# Reading a Helical Interface on a Chalcone Isomerase Family Protein

## The surface under the binder

The target is a chalcone isomerase family protein from Catenovulum sediminis. The binder, a 75-residue minibinder, lies across a mixed patch of it. One part is greasy: Val48, Leu49, Phe50, Trp51 and Val53, with Phe75 nearby. Another is charged: Arg73 on one side, Glu79 and Glu83 on a helix. Glu159 and Tyr160 sit at an edge. Helices 1 and 2 of the binder make the contacts. Every structure here, and every verdict on binding, is computed; nothing has been measured.

Target sequence: MKLLLIFLSIFCLSIGQAEENAKTLTTDTHPEKFWQFVQPTGRAQLKVLFWQVYDAWYYQTNSQQALRLRYLRDFSKNELIKETLQQWKRMELYTDSHQKWLDQLVYIWPDISAGDELTLLIDAQASSYFFYNNQLIGSISAQNFGQDFLMIWLGEEAEYPDVRDQLLGHKSK

Starting binder, the first baseline: SPEAMFNAVFRRIMRLVRLAERRGDEESLEVLEEIAKKLDEVFDNRDGFDPEEVEEKFEGFMERLEEMEREMASR

Predicted starting complex, target first:
Amino acid sequence: MKLLLIFLSIFCLSIGQAEENAKTLTTDTHPEKFWQFVQPTGRAQLKVLFWQVYDAWYYQTNSQQALRLRYLRDFSKNELIKETLQQWKRMELYTDSHQKWLDQLVYIWPDISAGDELTLLIDAQASSYFFYNNQLIGSISAQNFGQDFLMIWLGEEAEYPDVRDQLLGHKSK
Amino acid sequence: SPEAMFNAVFRRIMRLVRLAERRGDEESLEVLEEIAKKLDEVFDNRDGFDPEEVEEKFEGFMERLEEMEREMASR
């Protein structure tokens, strides 16, 4: 009886500390937990023919945005970088600045296995942070990077308009 | 590697599917689905083939998709 009560007290205290730290994380110091405590604006799955490619969640607050991707297939980092380049070119956004950012992403992004998550968080100062399976792996402080990256999924010229509309919290059609 | 070759073909199919969908090109979508099924079969059974044969199959997929892309662009 006493040992069980002590165990529950320790467990409850640990939960309370984690919850308090998580609230602090959502505002200032630990952005990697943002999507655990913010309701998604929308969610979607990209399907191409019979292939399920990724699940996606979009989150926003008054000052922050996040795009969480759970890949359902393997992708190398070079393939992800090549896709990003091609999307920015298709959207007529590609500049020397974008190439410099792609060069930085070579050192930030890992190879992706099916089931892995890659998340972008854009903070209140428009700095961008990448998380791999909820672990911070790098950042890009250039103020335009995060929005230009999000436009690939959320912009008017997004390649998959149904995914965009679902991520923005709109129903299909 | 077989994984890298698969992903290259897969990405080309993704782009062509998107183009065909925007155009309502059901004939191309049917062909792309057939190619996608064969690609998965080759990849899933890759250990049962000679490695050089696997490479030739992936190269063949890429050549077929490049031809389709040229044909779709001419329309």

## Helix 1 meets helix 2

Before I put aspartate in place of Asn7 and tyrosine in place of Leu39 on the order sheet, tell me: do they hurt binding to the target?

Result: No, the pair is predicted to be essentially neutral, and the baseline stays. Asn7, on helix 1, rests against the target's Glu79. Asp7 still does, and gains a hydrogen bond to Ser76, but its negative charge sits near that glutamate's. The gain and the repulsion may offset each other. On helix 2, Tyr39 keeps Leu39's contact with Trp51.

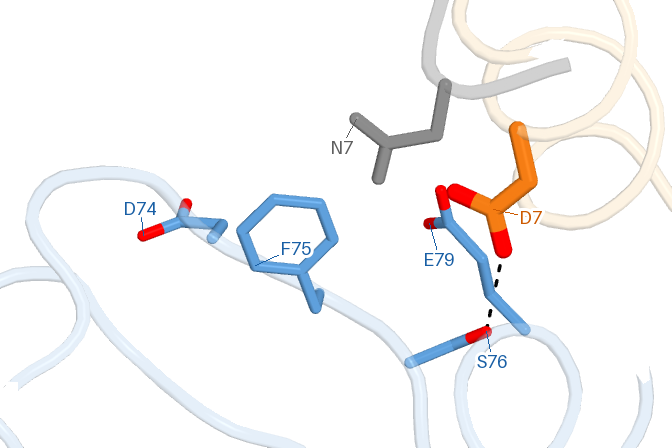
Aspartate in place of the binder's Asn7, near the target's Asp74, Phe75, Ser76 and Glu79; old side chain gray, new one orange, target residues blue. Throughout, dashed lines are the polar contacts of just the one model drawn; some don't hold up in repeat predictions, and the text doesn't count them.

How would binding to the target shift if the binder took on phenylalanine in place of Met14?

Result: It would likely weaken, so the baseline stays. Met14, on helix 1, touches the target's Val48. Phe14 touches Val48, Val53 and Phe75, which looks like more, yet Arg18 loses its packing against Glu159. A bulky, rigid ring may fit less easily here than flexible methionine, though the contacts alone don't settle it.

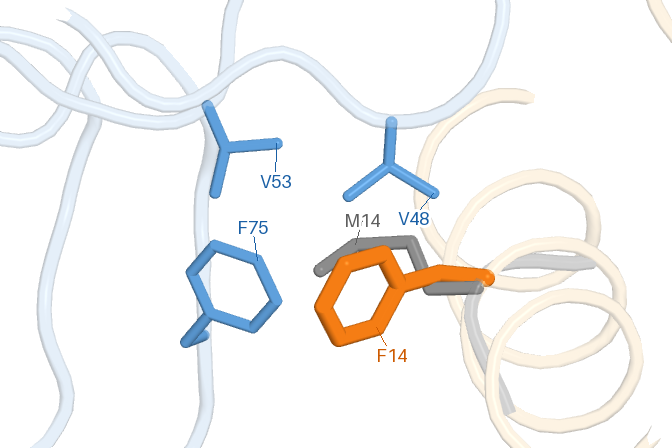
Phenylalanine in place of Met14, by the target's Val48, Val53 and Phe75, with the old binder laid onto the new pose.

Are serine in place of Phe6, valine in place of Ile13 and histidine in place of Arg15 something I'd regret ordering, binding-wise?

Result: Probably; predicted binding gets worse, and the baseline is kept. All three sit on helix 1. Ser6 loses Phe6's contact with the target's Arg73, and His15 loses both a salt bridge with Glu83 and a hydrogen bond to Gln86. Val13 still reaches Trp51. Smaller side chains probably cover less surface, but the three effects can't be separated.

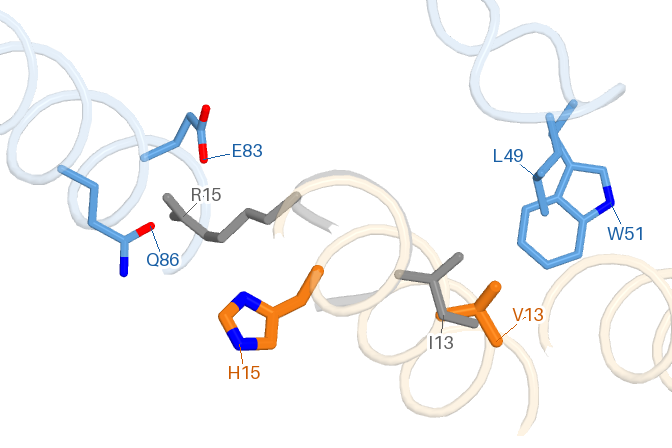
Valine in place of Ile13 and histidine in place of Arg15, near the target's Leu49, Trp51, Glu83 and Gln86.

Consider lysine in place of Arg15. Does it raise, lower, or preserve binding to the target?

Result: Preserves it, by the prediction, and the baseline is unchanged. Lys15 keeps the positive charge but holds no steady contact, so the links to the target's Glu83 and Gln86 disappear. Arg15's contacts are apparently worth little here, perhaps because a positive charge near Glu83 is still favorable without a fixed partner.

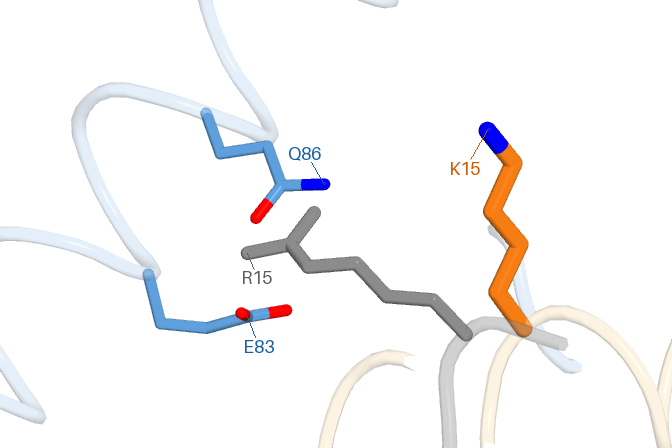
Lysine in place of Arg15, beside the target's Glu83 and Gln86.

For the variant with valine in place of Lys37, isoleucine in place of Leu39 and phenylalanine in place of Asp40, indicate the direction of any change in binding to the target.

Result: Sharply downward: binding is predicted to deteriorate, and the baseline stays. These helix 2 residues face the target's Phe50, Trp51 and Arg73. Asp40 does the most, with a hydrogen bond to Trp51 and a salt bridge with Arg73. Uncharged phenylalanine can't make that salt bridge, a likely part of the loss. The model doesn't place this variant reliably, so its new contacts can't be read.

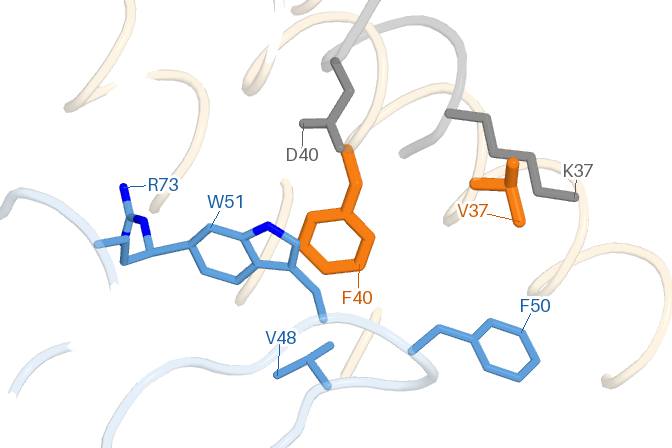
Phenylalanine in place of Asp40 and valine in place of Lys37, near the target's Val48, Phe50, Trp51 and Arg73.

## The start of helix 1 and the Ser76 loop

Before I put lysine in place of Asn7 on the order sheet, tell me: does it hurt binding to the target?

Result: Yes, binding is expected to suffer, and the baseline stays. Lys7 leaves the target's Glu79 for Asp74, and the binder's Arg11 loses its salt bridge with Glu83. A second positive charge close to Arg11 may disturb that arrangement.

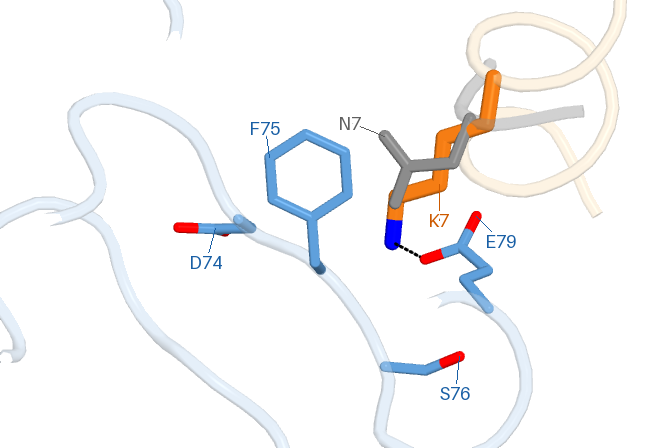
Lysine in place of Asn7, near the target's Asp74, Phe75, Ser76 and Glu79.

How would binding to the target shift if the binder took on leucine in place of Glu3 and serine in place of Asn7?

Result: It would probably strengthen, by a large margin, and this pair becomes the new baseline. Glu3, near the tip of helix 1, had no steady contact. Leu3 reaches the target's Asp74, Phe75, Ser76 and Asp111. Ser7 keeps Glu79 and its side chain hydrogen-bonds to the backbone of Ser76. Replacing a negative charge near two aspartates with a greasy side chain plausibly helps, but the pair shares the credit.

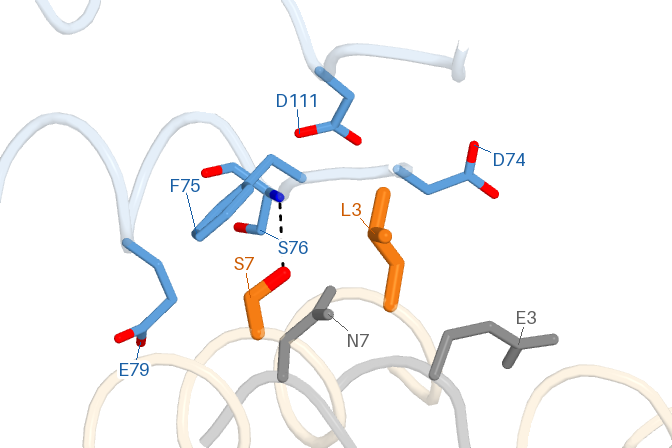
Serine in place of Asn7 and leucine in place of Glu3, near the target's Asp74, Phe75, Ser76, Glu79 and Asp111.

Are tyrosine in place of Ala4, lysine in place of Arg11 and arginine in place of Lys37 something I'd regret ordering, binding-wise?

Result: Probably; binding is predicted to get far worse, and the baseline holds. Arg11 now bridges to the target's Glu79 and Glu83 and hydrogen-bonds to Gln86; Lys11 keeps only Glu83. Tyr4 leans on Asn78, and Arg37 still touches Phe50. Lysine may carry the cost of burying a charge with fewer contacts to repay it, but the large Tyr4 could matter too.

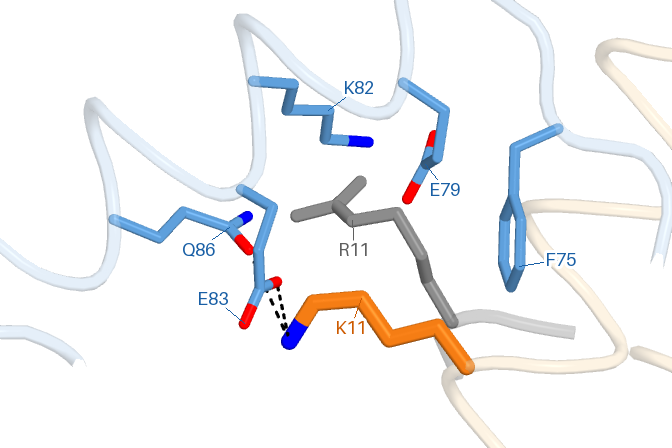
Lysine in place of Arg11, among the target's Phe75, Glu79, Lys82, Glu83 and Gln86.

## The middle of helix 1

Consider glutamate in place of Arg11 and tryptophan in place of Ile13. Do they raise, lower, or preserve binding to the target?

Result: They lower it, by a wide margin in the prediction, so the baseline stays. Glu11 would put a negative charge beside the target's Glu79 and Glu83, where repulsion is the likely problem. Trp13 is much larger than the isoleucine that rests on Trp51. No trustworthy placement emerges, so neither can be singled out.

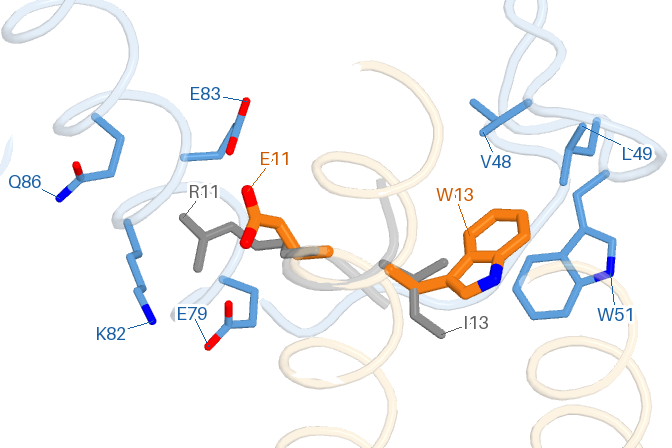
Glutamate in place of Arg11 and tryptophan in place of Ile13, near the target's Val48, Leu49, Trp51, Glu79, Lys82, Glu83 and Gln86.

For the variant with glutamine in place of Phe10, indicate the direction of any change in binding to the target.

Result: Downward, and steeply: predicted binding deteriorates, and the baseline is kept. Phe10 touches the target's Trp51, Val53, Arg73 and Phe75. Gln10 keeps only Trp51, and Leu3 loses Asp74, Ser76 and Asp111. Here a polar side chain probably gives up greasy contact without gaining a hydrogen bond in return.

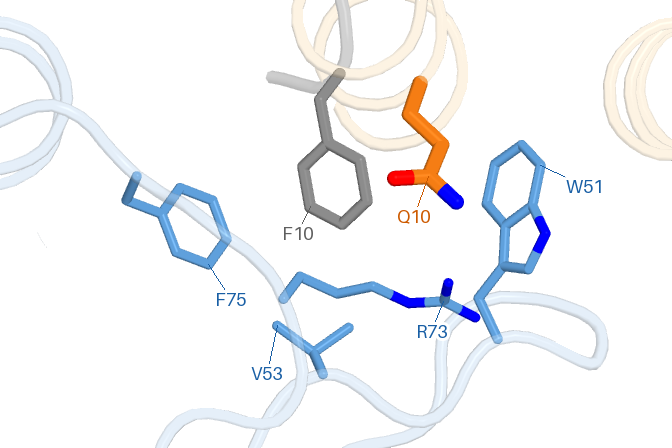
Glutamine in place of Phe10, near the target's Trp51, Val53, Arg73 and Phe75.

## Both helices around Trp51

Before I put histidine in place of Leu32 and isoleucine in place of Asp40 on the order sheet, tell me: do they hurt binding to the target?

Result: Yes, binding is predicted to suffer badly, and the baseline stays. Ile40 packs against the target's Phe50 and Trp51 but loses the hydrogen bond to Trp51 and the salt bridge with Arg73. Losing the negative charge opposite Arg73 is a likely contributor. Leu32 had only a marginal contact, and the whole binder shifts its pose, which blurs the comparison.

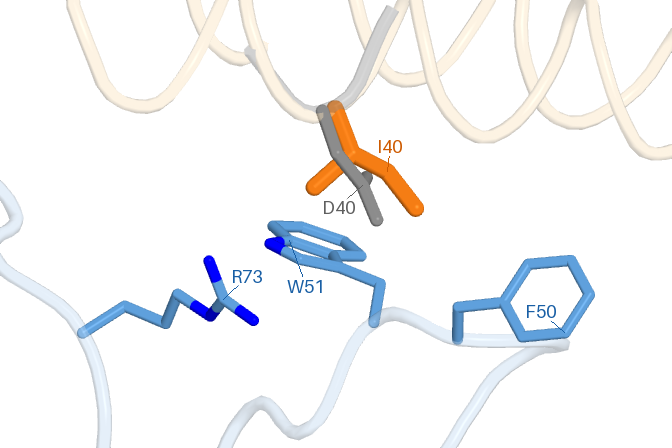
Isoleucine in place of Asp40, by the target's Phe50, Trp51 and Arg73, with the old binder laid onto the new pose.

How would binding to the target shift if the binder took on histidine in place of Ser7 and proline in place of Ile13?

Result: It would likely weaken, by a lot, and the baseline remains. Ser7 holds the backbone of the target's Ser76, and Ile13 sits on Trp51. Proline in mid-helix tends to break the helix, a probable reason for trouble, while His7 is bulkier than serine. The variant's position is too uncertain to read contacts from.

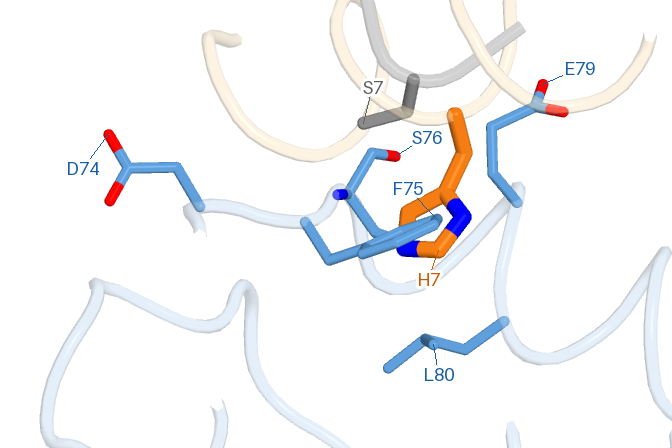
Histidine in place of Ser7, near the target's Asp74, Phe75, Ser76, Glu79 and Leu80, with the variant laid onto the earlier design's pose.

Are histidine in place of Phe6, lysine in place of Arg11 and asparagine in place of Asp40 something I'd regret ordering, binding-wise?

Result: Probably; binding is predicted to get far worse, so the baseline stays. Asn40 still hydrogen-bonds to the target's Trp51, but without a charge it loses the salt bridge with Arg73, which may well matter. Lys11 keeps Glu83 and drops its other partners. His6 gains a hydrogen bond to Arg73. The blame can't be divided.

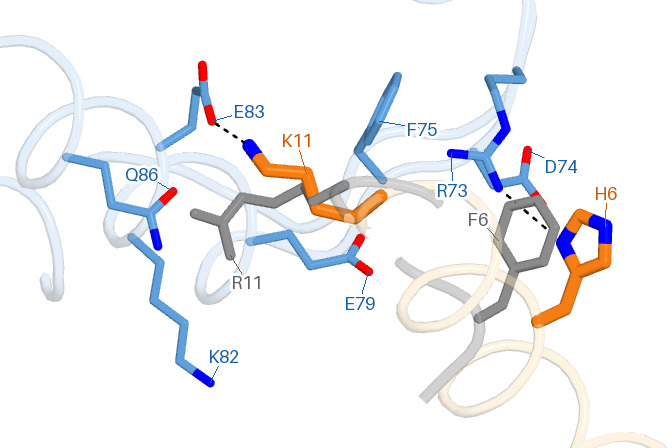
Lysine in place of Arg11 and histidine in place of Phe6, near the target's Arg73, Asp74, Phe75, Glu79, Lys82, Glu83 and Gln86.

Consider glutamate in place of Phe6, phenylalanine in place of Arg15 and glycine in place of Glu33. Do they raise, lower, or preserve binding to the target?

Result: They lower it, again by a large predicted margin, and the baseline is kept. Glu33, on helix 2, packs against the target's Leu49 and Phe50; Gly33, with no side chain, barely meets Leu49. Glu6 and Phe15 find no steady contact. Lost coverage at position 33 is a plausible part of the story.

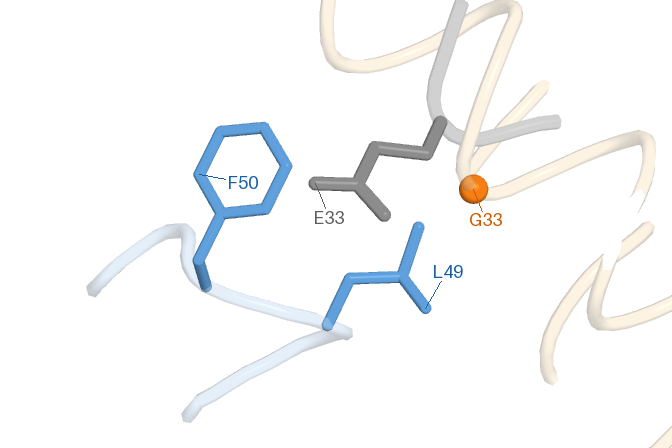
Glycine in place of Glu33, near the target's Leu49 and Phe50.

## Position 11 and its neighbors

For the variant with leucine in place of Ala4, methionine in place of Arg11 and tyrosine in place of Lys37, indicate the direction of any change in binding to the target.

Result: No directional change is predicted, and the baseline stays. Met11 gives up Arg11's salt bridges but touches the target's Phe75 and Glu79. Leu4 and Ala8 also meet Glu79, and Tyr37 keeps Phe50. Greasy contact may be making up for the lost charge pairing.

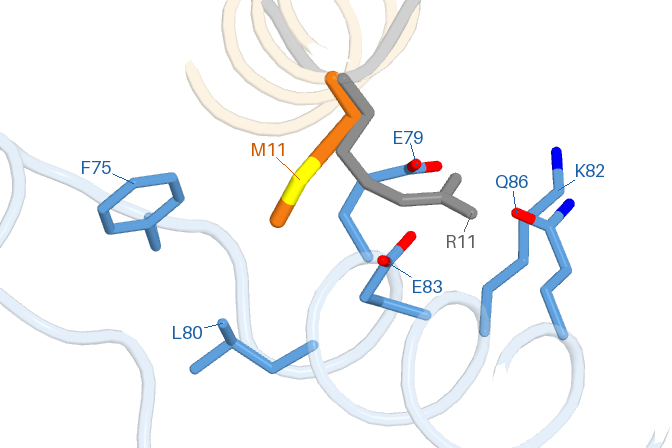
Methionine in place of Arg11, among the target's Phe75, Glu79, Leu80, Lys82, Glu83 and Gln86.

Before I put proline in place of Leu29 and glutamate in place of Ala36 on the order sheet, tell me: do they hurt binding to the target?

Result: Yes, binding is expected to suffer severely, and the baseline stays. Ala36, on helix 2, nestles against the target's Phe50 and Trp51. Glutamate is larger and charged, a poor match for that greasy spot, and proline may disturb the helix. The predicted pose is too unsure to say which counts more.

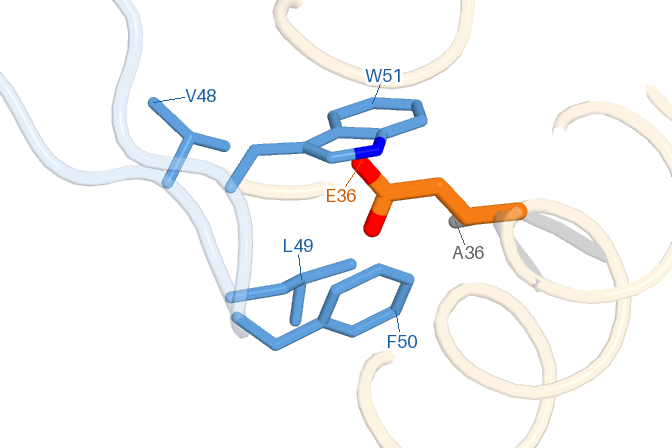
Glutamate in place of Ala36, near the target's Val48, Leu49, Phe50 and Trp51, with the variant laid onto the earlier design's pose.

How would binding to the target shift if the binder took on isoleucine in place of Arg11?

Result: It would probably strengthen, plainly, and Ile11 joins the baseline. The salt bridges to the target's Glu79 and Glu83 go, as does the hydrogen bond to Gln86. In exchange, Ile11 packs on Phe75 and Glu79, Ala8 meets Glu79, and Met14 reaches Val53. A greasy side chain beside Phe75 probably avoids the cost of burying a charge.

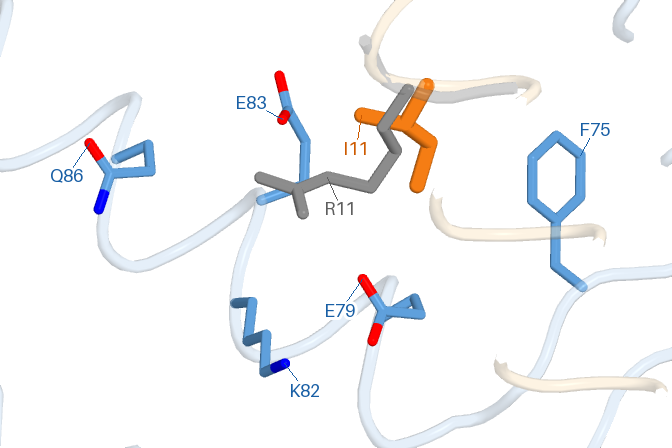
Isoleucine in place of Arg11, among the target's Phe75, Glu79, Lys82, Glu83 and Gln86.

Are aspartate in place of Ala4, glutamine in place of Phe10 and leucine in place of Phe58 something I'd regret ordering, binding-wise?

Result: No, the set is predicted to improve binding plainly, and it becomes the baseline. Asp4 hydrogen-bonds to the target's Ser76 and Asn78. Gln10 keeps Trp51 and Phe75, and adds hydrogen bonds to Arg73 and the backbone of Asp74. Position 58, on helix 3, has no steady contact before or after. The new polar links likely help, though no substitution earns the credit alone.

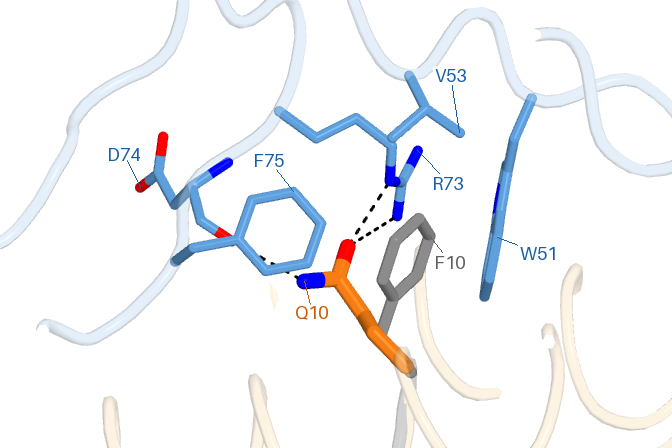
Glutamine in place of Phe10, near the target's Trp51, Val53, Arg73, Asp74 and Phe75.

## The finished interface

The last baseline is the overall best, predicted to bind far better than the start. It carries Leu3, Asp4, Ser7, Gln10, Ile11 and Leu58.

Final binder: SPLDMFSAVQIRIMRLVRLAERRGDEESLEVLEEIAKKLDEVFDNRDGFDPEEVEEKLEGFMERLEEMEREMASR

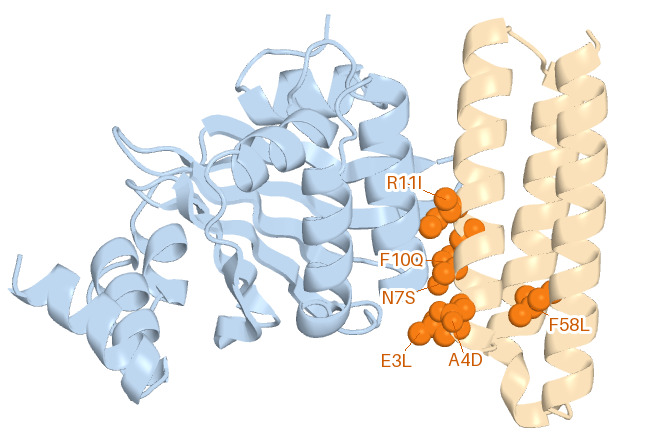
The whole final complex, target pale blue and binder pale orange, with side chains that differ from the start as orange spheres.

## What this target wants from a binder

The predictions favor a helix 1 that starts with a greasy residue at position 3, facing the target's Phe75 and Asp111, and a small polar one at position 7, near Ser76. Lysine at 7 is disfavored. Position 11 favors an uncharged, greasy side chain; lysine and glutamate there appear only in losing combinations. Position 14 prefers methionine to phenylalanine.

Position 10 depends on its surroundings. Glutamine loses badly in one background, yet belongs to a winning set in another, where it finds hydrogen bonds to Arg73 and Asp74.

On helix 2, keep Asp40 for Trp51 and Arg73, and a small residue at 36 against Phe50 and Trp51. Every change at these two positions came in a losing combination, so the advice is cautious. The same doubt covers Phe6 and Ile13. Position 15 tolerates lysine. Above all, avoid prolines within the helices, negative charge beside Glu79 and Glu83, and bulk or charge pressed into the greasy patch.